# Antibody Fv design against a PqqD family protein

The site on this PqqD family protein from Pseudorhodoplanes sp. posed a mixed chemical problem. Its helices set acidic side chains beside aromatic and aliphatic ones, while its strands and loops offered nonpolar patches and backbone groups. A binder had to cover the greasy surface without stranding the polar groups around it.

Target sequence (possibly one domain of the protein): MSVTAVGTTGVGVTVDSVLVRDMTVAAAPIDSGVAVLDLRAGNYVALNAVAGEIWFMLSEPRRVNEIFDILAADYGVGRATLLRDVLPFLQTLVDKRLVRPLDRSEIR

Starting Fv: VH: EVKLQESGPSLVKPSQTLSLTCSVTGDSMTSGFWSWIRQFPGNRLEYMGFVFRTGVTIYNPSLKSRISITRDTSKNQYYLDLNSVTTEDTAVYYCANLNYGYWGQGTTVTVSS VL: DIELTQSPATLSVTPGNSVSISCRASQSVRLSINFQRLFWYQQKSHESPRLLIKYASERLSGIPSRFSGSGSGTDFTLSINSVETEDLAVYFCQQSLYFPYTFGGGTKLEIK

All structures here were computed, and every outcome came from assessing a modelled interface, with nothing measured. Numbering runs sequentially along each chain and follows no antibody scheme. Binder residues are marked VH or VL. Each mutant was built on and compared with the parent sequence, meaning the best design up to that point.

## 1. Arginine in place of VH Phe52

VH Phe52, in CDR-H2, lay against the target's helical Glu53 and Phe56. With arginine there, predicted binding was far weaker, and the edit was dropped. The mutant could not be placed reliably on the target. Although arginine can pair with glutamate, its charge probably suited the surface beside the target's phenyl ring poorly.

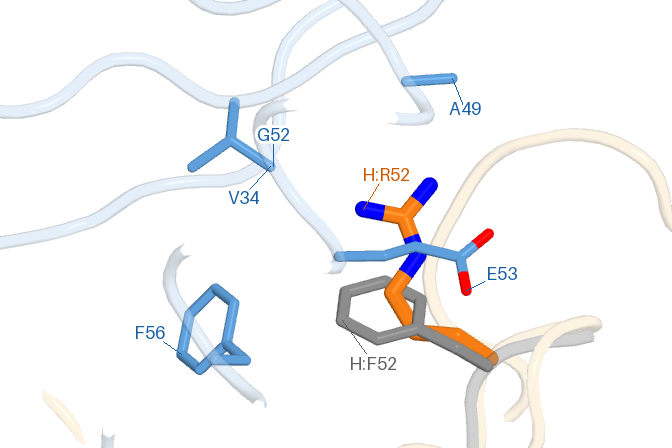
Arginine in place of VH Phe52, overlaid on the parent's pose near target Glu53 and Phe56, with the old side chain gray, the new one orange and target residues blue. In every panel, a dashed line is a polar contact in that particular model; a bond that most other predictions lack is treated as absent in the text.

## 2. Methionine in place of VL Leu97

In CDR-L3, VL Leu97 touched target Ala26 and shared a backbone-to-backbone hydrogen bond with target Ala27. Methionine left predicted binding essentially unchanged and was not kept. It traded both contacts for one with target Leu37, while VH Ser31 gained packing against target Glu53 and VL Phe35 against target Ala35. The gains and losses may have cancelled.

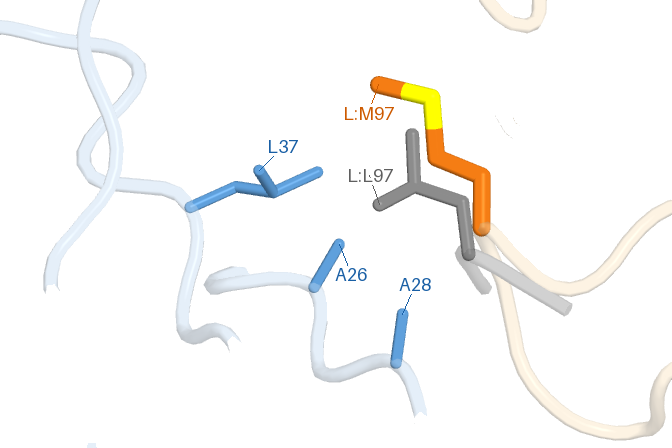
Methionine in place of VL Leu97, with target Ala26, Ala28 and Leu37.

## 3. Methionine in place of VL Phe35

VL Phe35, in CDR-L1, only grazed the target's Ile30 and Tyr44. The methionine mutant was expected to be a stronger binder and became the parent sequence. Its new side chain brushed the same two residues just as lightly, so the contacts did not explain the gain.

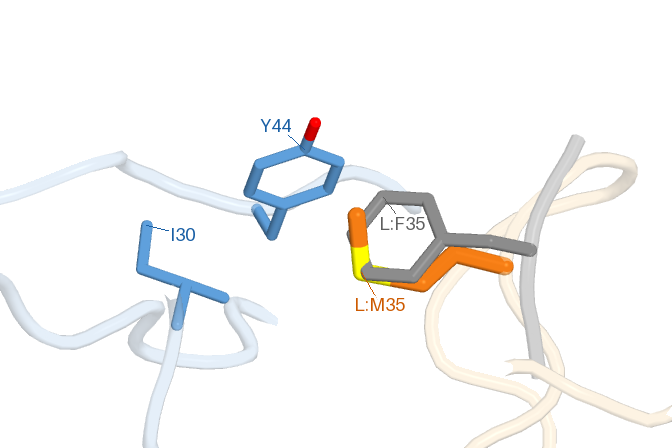
Methionine in place of VL Phe35, with target Ile30 and Tyr44.

## 4. Tryptophan in place of VL Leu31

VL Leu31, also in CDR-L1, rested on Leu37 and Tyr44 in the target's strands. Tryptophan was predicted to impair binding severely and was discarded. No dependable arrangement of the complex emerged. The rigid indole may have been too large for a patch that accommodated leucine.

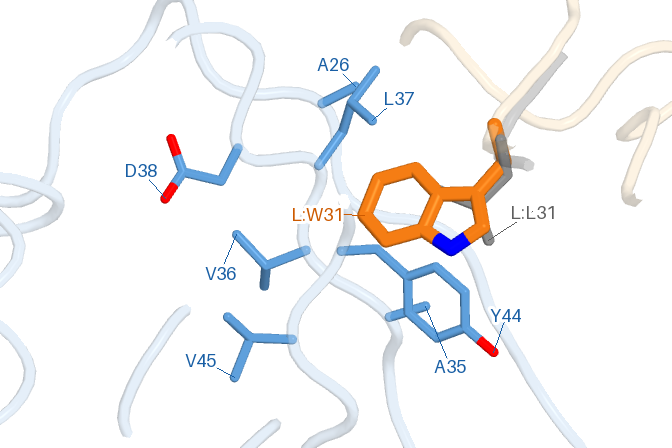
Tryptophan in place of VL Leu31, overlaid on the parent's pose near target Leu37 and Tyr44.

## 5. Isoleucine in place of VH Val56

In the parent sequence, VH Val56 of CDR-H2 touched the target's Phe56 and Met57. Isoleucine was predicted to improve binding, and the edit was carried forward. Both contacts remained, and nearby VH Thr54 gained a backbone hydrogen bond to target Glu53. The extra carbon plausibly filled the space against this nonpolar helix face better while preserving valine's branching.

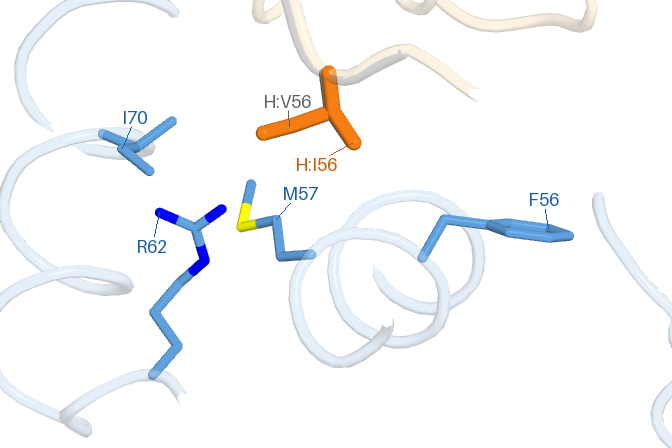
Isoleucine in place of VH Val56, with target Phe56, Met57, Arg62 and Ile70.

## 6. Asparagine in place of VH Ser31

VH Ser31, in CDR-H1, sat against the target's Ala49 and Glu53. Predicted binding was weaker with asparagine, so serine stayed. The new residue still reached target Ala49 but no longer met target Glu53. Its amide apparently supplied nothing to make up for that loss.

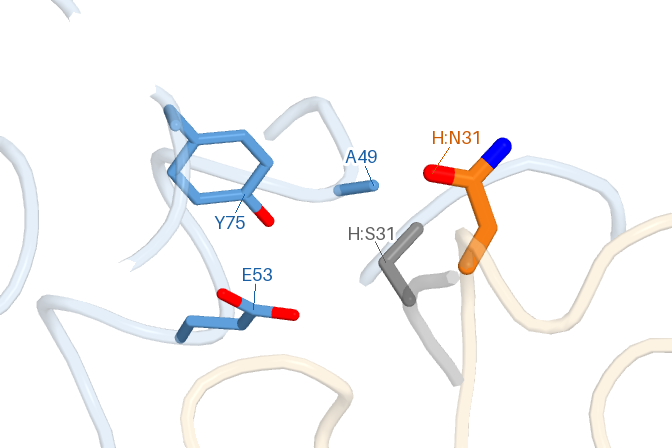
Asparagine in place of VH Ser31, with target Ala49, Glu53 and Tyr75.

## 7. Arginine in place of VH Phe52 and tryptophan in place of VL Leu31

VH Phe52 covered target Glu53 and Phe56, while VL Leu31 now touched target Ala35 as well as Leu37 and Tyr44. The double mutant was expected to be a much weaker binder, and neither edit was retained. Its position on the target was uncertain. Each edit had been damaging alone, and combining them brought no rescue.

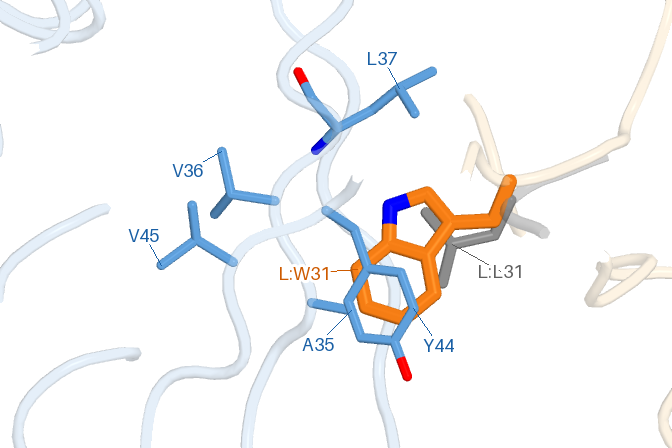
Tryptophan in place of VL Leu31, overlaid on the parent's pose near target Ala35, Leu37 and Tyr44.

## 8. Arginine in place of VH Phe52

This edit was tested alone in the parent sequence carrying VL Met35 and VH Ile56, where the phenylalanine still met target Glu53 and Phe56. Predicted binding was far weaker, and the parent stood. Modelling again yielded no trustworthy pose, suggesting that the two adopted edits had not made a charge acceptable here.

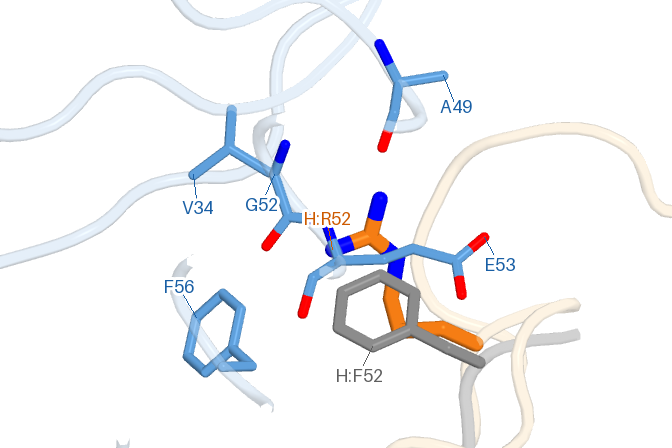
Arginine in place of VH Phe52, overlaid on the parent's pose near target Gly52, Glu53 and Phe56.

## 9. Glutamine in place of VL Leu31

The leucine spanned the target's Ala35, Leu37 and Tyr44. Glutamine was predicted to impair binding greatly and was set aside. The Fv had no well-defined placement. Since glutamine is close to leucine in size, the likelier difficulty was a polar amide on a largely nonpolar patch.

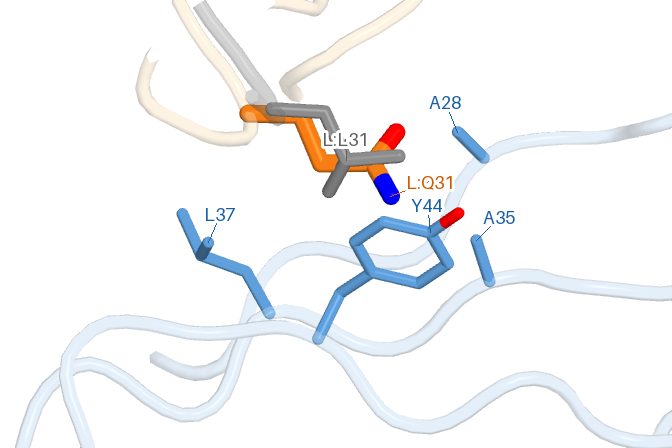
Glutamine in place of VL Leu31, overlaid on the parent's pose near target Ala35, Leu37 and Tyr44.

## 10. Tryptophan in place of VL Leu31

Tryptophan was tried alone in the current parent sequence, replacing the leucine that lay across target Ala35, Leu37 and Tyr44. The mutant was expected to be a far weaker binder and was not adopted. Its pose remained unresolved. Taken with the glutamine result, this suggested that size and polarity both mattered.

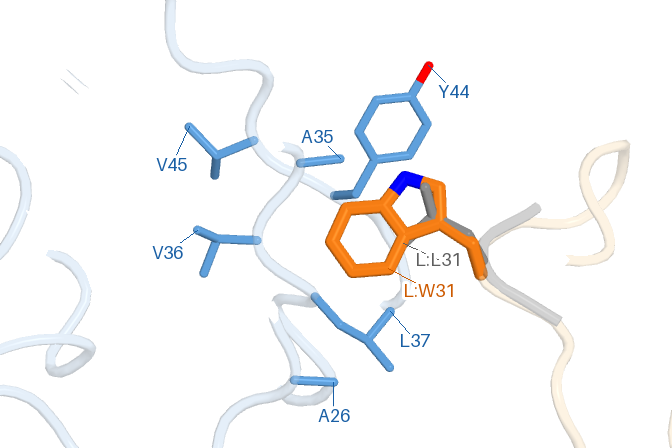
Tryptophan in place of VL Leu31, overlaid on the parent's pose beside target Ala35, Val36, Leu37 and Tyr44.

## 11. Leucine in place of VH Ser31

The serine bordered target Ala49 and Glu53. With leucine, predicted binding was much weaker, and the parent sequence was kept. The new side chain found no consistent partner on the target, and VH Thr54 lost its backbone hydrogen bond to target Glu53. A branched hydrocarbon may have been a poor neighbor for that carboxylate, unsettling CDR-H2 as well.

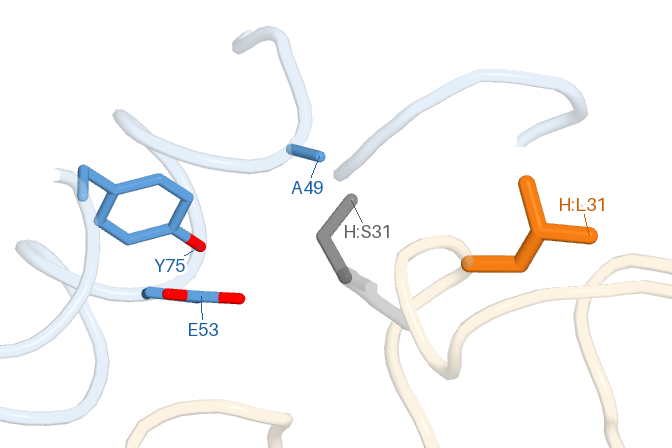
Leucine in place of VH Ser31, with target Ala49, Glu53 and Tyr75.

## 12. Histidine in place of VH Phe52

The phenyl ring of VH Phe52 leaned on target Glu53 and Phe56. Histidine was predicted to impair binding sharply, so it was dropped. The complex could not be modelled with confidence. Histidine is aromatic but polar, which hinted that nonpolar character counted for more here than having a ring.

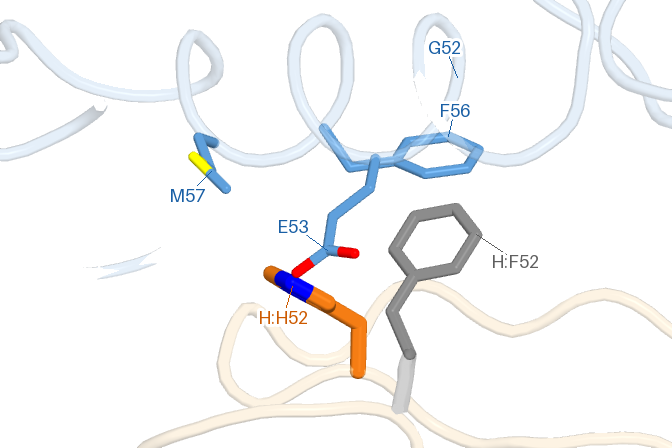
Histidine in place of VH Phe52, with target Gly52, Glu53, Phe56 and Met57.

## 13. Isoleucine in place of VL Leu31

This edit swapped in an isomer of the leucine that contacted target Ala35, Leu37 and Tyr44. The mutant was expected to be a weaker binder, though by less than with tryptophan or glutamine, and leucine stayed. Isoleucine held on to target Tyr44 alone. Branching nearer the backbone probably kept it from reaching across the whole patch.

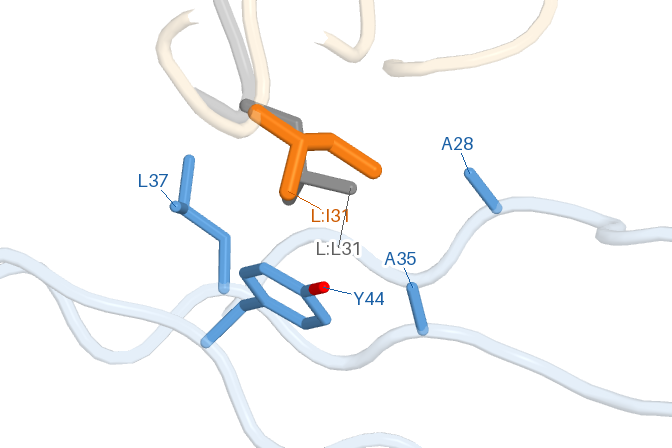
Isoleucine in place of VL Leu31, with target Ala28, Ala35, Leu37 and Tyr44.

## 14. Asparagine in place of VH Ser31 and tryptophan in place of VL Leu31

VH Ser31 met target Ala49 and Glu53, and VL Leu31 met target Ala35, Leu37 and Tyr44. Predicted binding was far weaker for the pair, and both edits were discarded. No reliable pose was obtained. Tryptophan alone had done the same, so it was probably enough to account for the result.

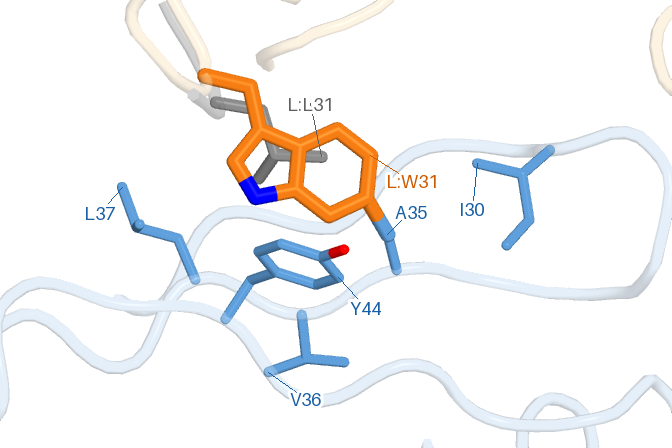
Tryptophan in place of VL Leu31, with target Ile30, Ala35, Leu37 and Tyr44.

## 15. Isoleucine in place of VH Phe33 and glutamine in place of VH Asn99

VH Phe33, in CDR-H1, bridged target Pro29, Val34 and Phe56. VH Asn99, in CDR-H3, hydrogen-bonded to the backbone of target Ile30 and Gly33. Together the edits were predicted to impair binding, and neither was kept.

Glutamine preserved both hydrogen bonds, but isoleucine reached only target Pro29. VH Ser31 also lost target Ala49, and VH Thr54 lost its contact with target Met57 and its backbone hydrogen bond to target Glu53. Losing the broad ring was a plausible cause, although neither edit was tested separately.

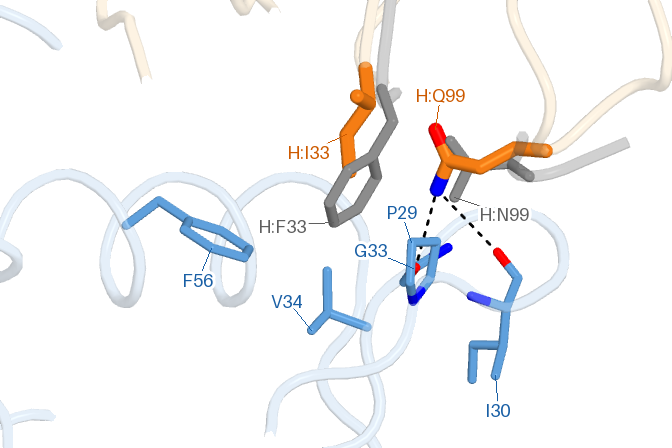
Isoleucine in place of VH Phe33 and glutamine in place of VH Asn99, with target Pro29, Ile30, Gly33, Val34 and Phe56.

## 16. Aspartate in place of VH Tyr100

VH Tyr100, in CDR-H3, lay against the target's loop residue Asp31 and hydrogen-bonded to its backbone. The aspartate mutant was expected to be a weaker binder and went no further. The new residue made no lasting contact with the target. It was probably too short, and its charge may have been repelled by target Asp31.

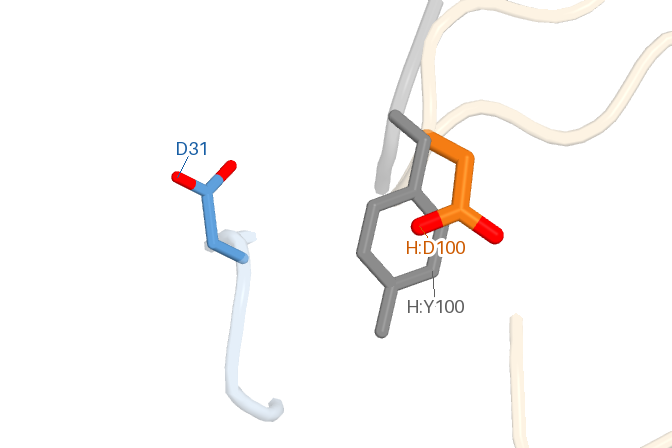
Aspartate in place of VH Tyr100, with target Asp31.

## 17. Arginine in place of VH Ser31 and leucine in place of VH Phe52

VH Ser31 touched target Ala49 and Glu53, while VH Phe52 touched target Glu53 and Phe56. Predicted binding was stronger, and this mutant became the parent sequence.

Leucine kept both of phenylalanine's contacts, whereas arginine touched only target Ala49 and formed no salt bridge. VH Arg53 gained a backbone hydrogen bond to target Glu53, and VH Asn99 gained packing against target Pro29. Meanwhile VH Thr54 lost target Tyr75, and VH Leu98 lost target Pro29. A smaller nonpolar side chain may have let CDR-H2 settle against the helix, and arginine may have complemented the acidic surroundings, but the credit could not be divided.

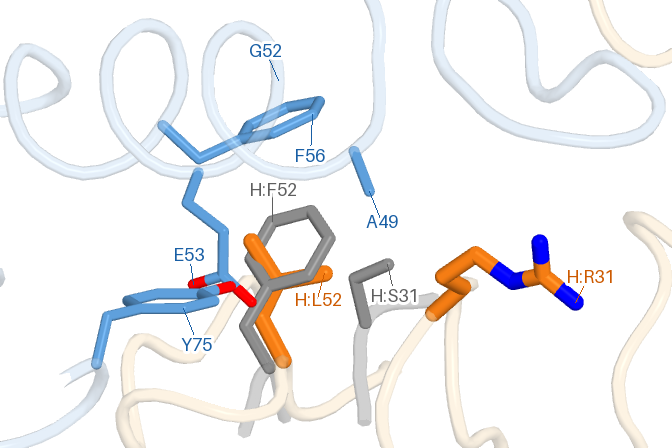
Arginine in place of VH Ser31 and leucine in place of VH Phe52, with target Ala49, Gly52, Glu53, Phe56 and Tyr75.

## 18. Tryptophan in place of VL Leu31

In the new parent sequence, VL Leu31 still covered target Ala35, Leu37 and Tyr44. Tryptophan was predicted to impair binding heavily and was rejected. Once more the Fv could not be positioned with any certainty, so the VH edits had apparently not eased the demands of this VL position.

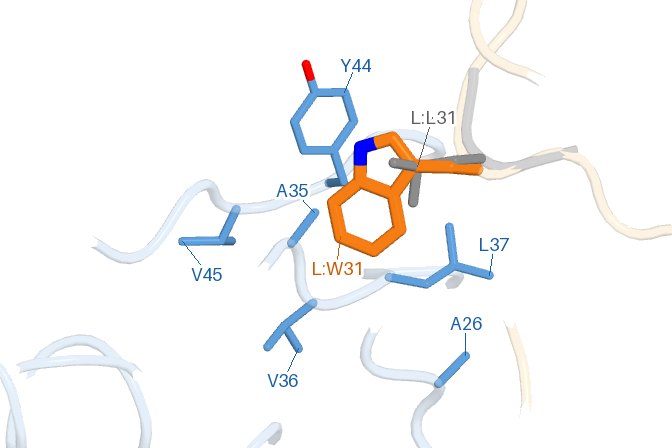
Tryptophan in place of VL Leu31, overlaid on the parent's pose by target Ala26, Ala35, Leu37 and Tyr44.

## The resulting design and the target's preferences

The best design was mutant 17, which carried VL Met35 and VH Arg31, Leu52 and Ile56. Its predicted binding was far stronger than that of the starting Fv, although confidence in the modelled interface was only moderate.

Final Fv: VH: EVKLQESGPSLVKPSQTLSLTCSVTGDSMTRGFWSWIRQFPGNRLEYMGFVLRTGITIYNPSLKSRISITRDTSKNQYYLDLNSVTTEDTAVYYCANLNYGYWGQGTTVTVSS VL: DIELTQSPATLSVTPGNSVSISCRASQSVRLSINMQRLFWYQQKSHESPRLLIKYASERLSGIPSRFSGSGSGTDFTLSINSVETEDLAVYFCQQSLYFPYTFGGGTKLEIK

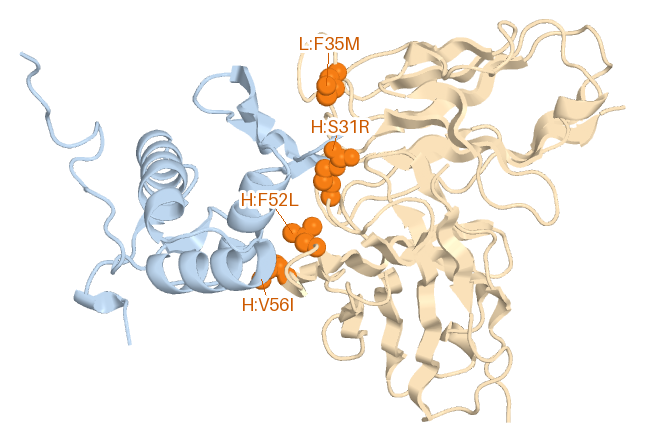
The whole final complex, with the target pale blue, the binder pale orange and the side chains that differ from the start as orange spheres.

The predictions favored nonpolar cover around target Phe56, supplied by VH Phe33, Phe50, Leu52, Ile56 and Ile58. VH position 52 accepted phenylalanine or leucine, the latter tested only alongside VH Arg31, and isoleucine beat valine at VH position 56. On the target's Ala35, Leu37 and Tyr44 patch, leucine at VL position 31 outdid every alternative tried. Methionine was preferred at VL position 35 for reasons that remained unclear.

Polar contacts framed these patches in the model. VH Arg53 and Thr54 hydrogen-bonded to target Glu53, and framework VH Arg71 formed a salt bridge with target Asp74. VH Asn99, VL Arg37 and VL Tyr101 hydrogen-bonded to the target's backbone between Ala27 and Gly33. Of these residues, only VH Asn99 was ever varied.

The predictions argued against arginine or histidine at VH position 52, a bulky, polar or differently branched side chain at VL position 31, asparagine or leucine at VH position 31, and aspartate at VH position 100. They also favored keeping the VH Phe33 and Asn99 pair intact.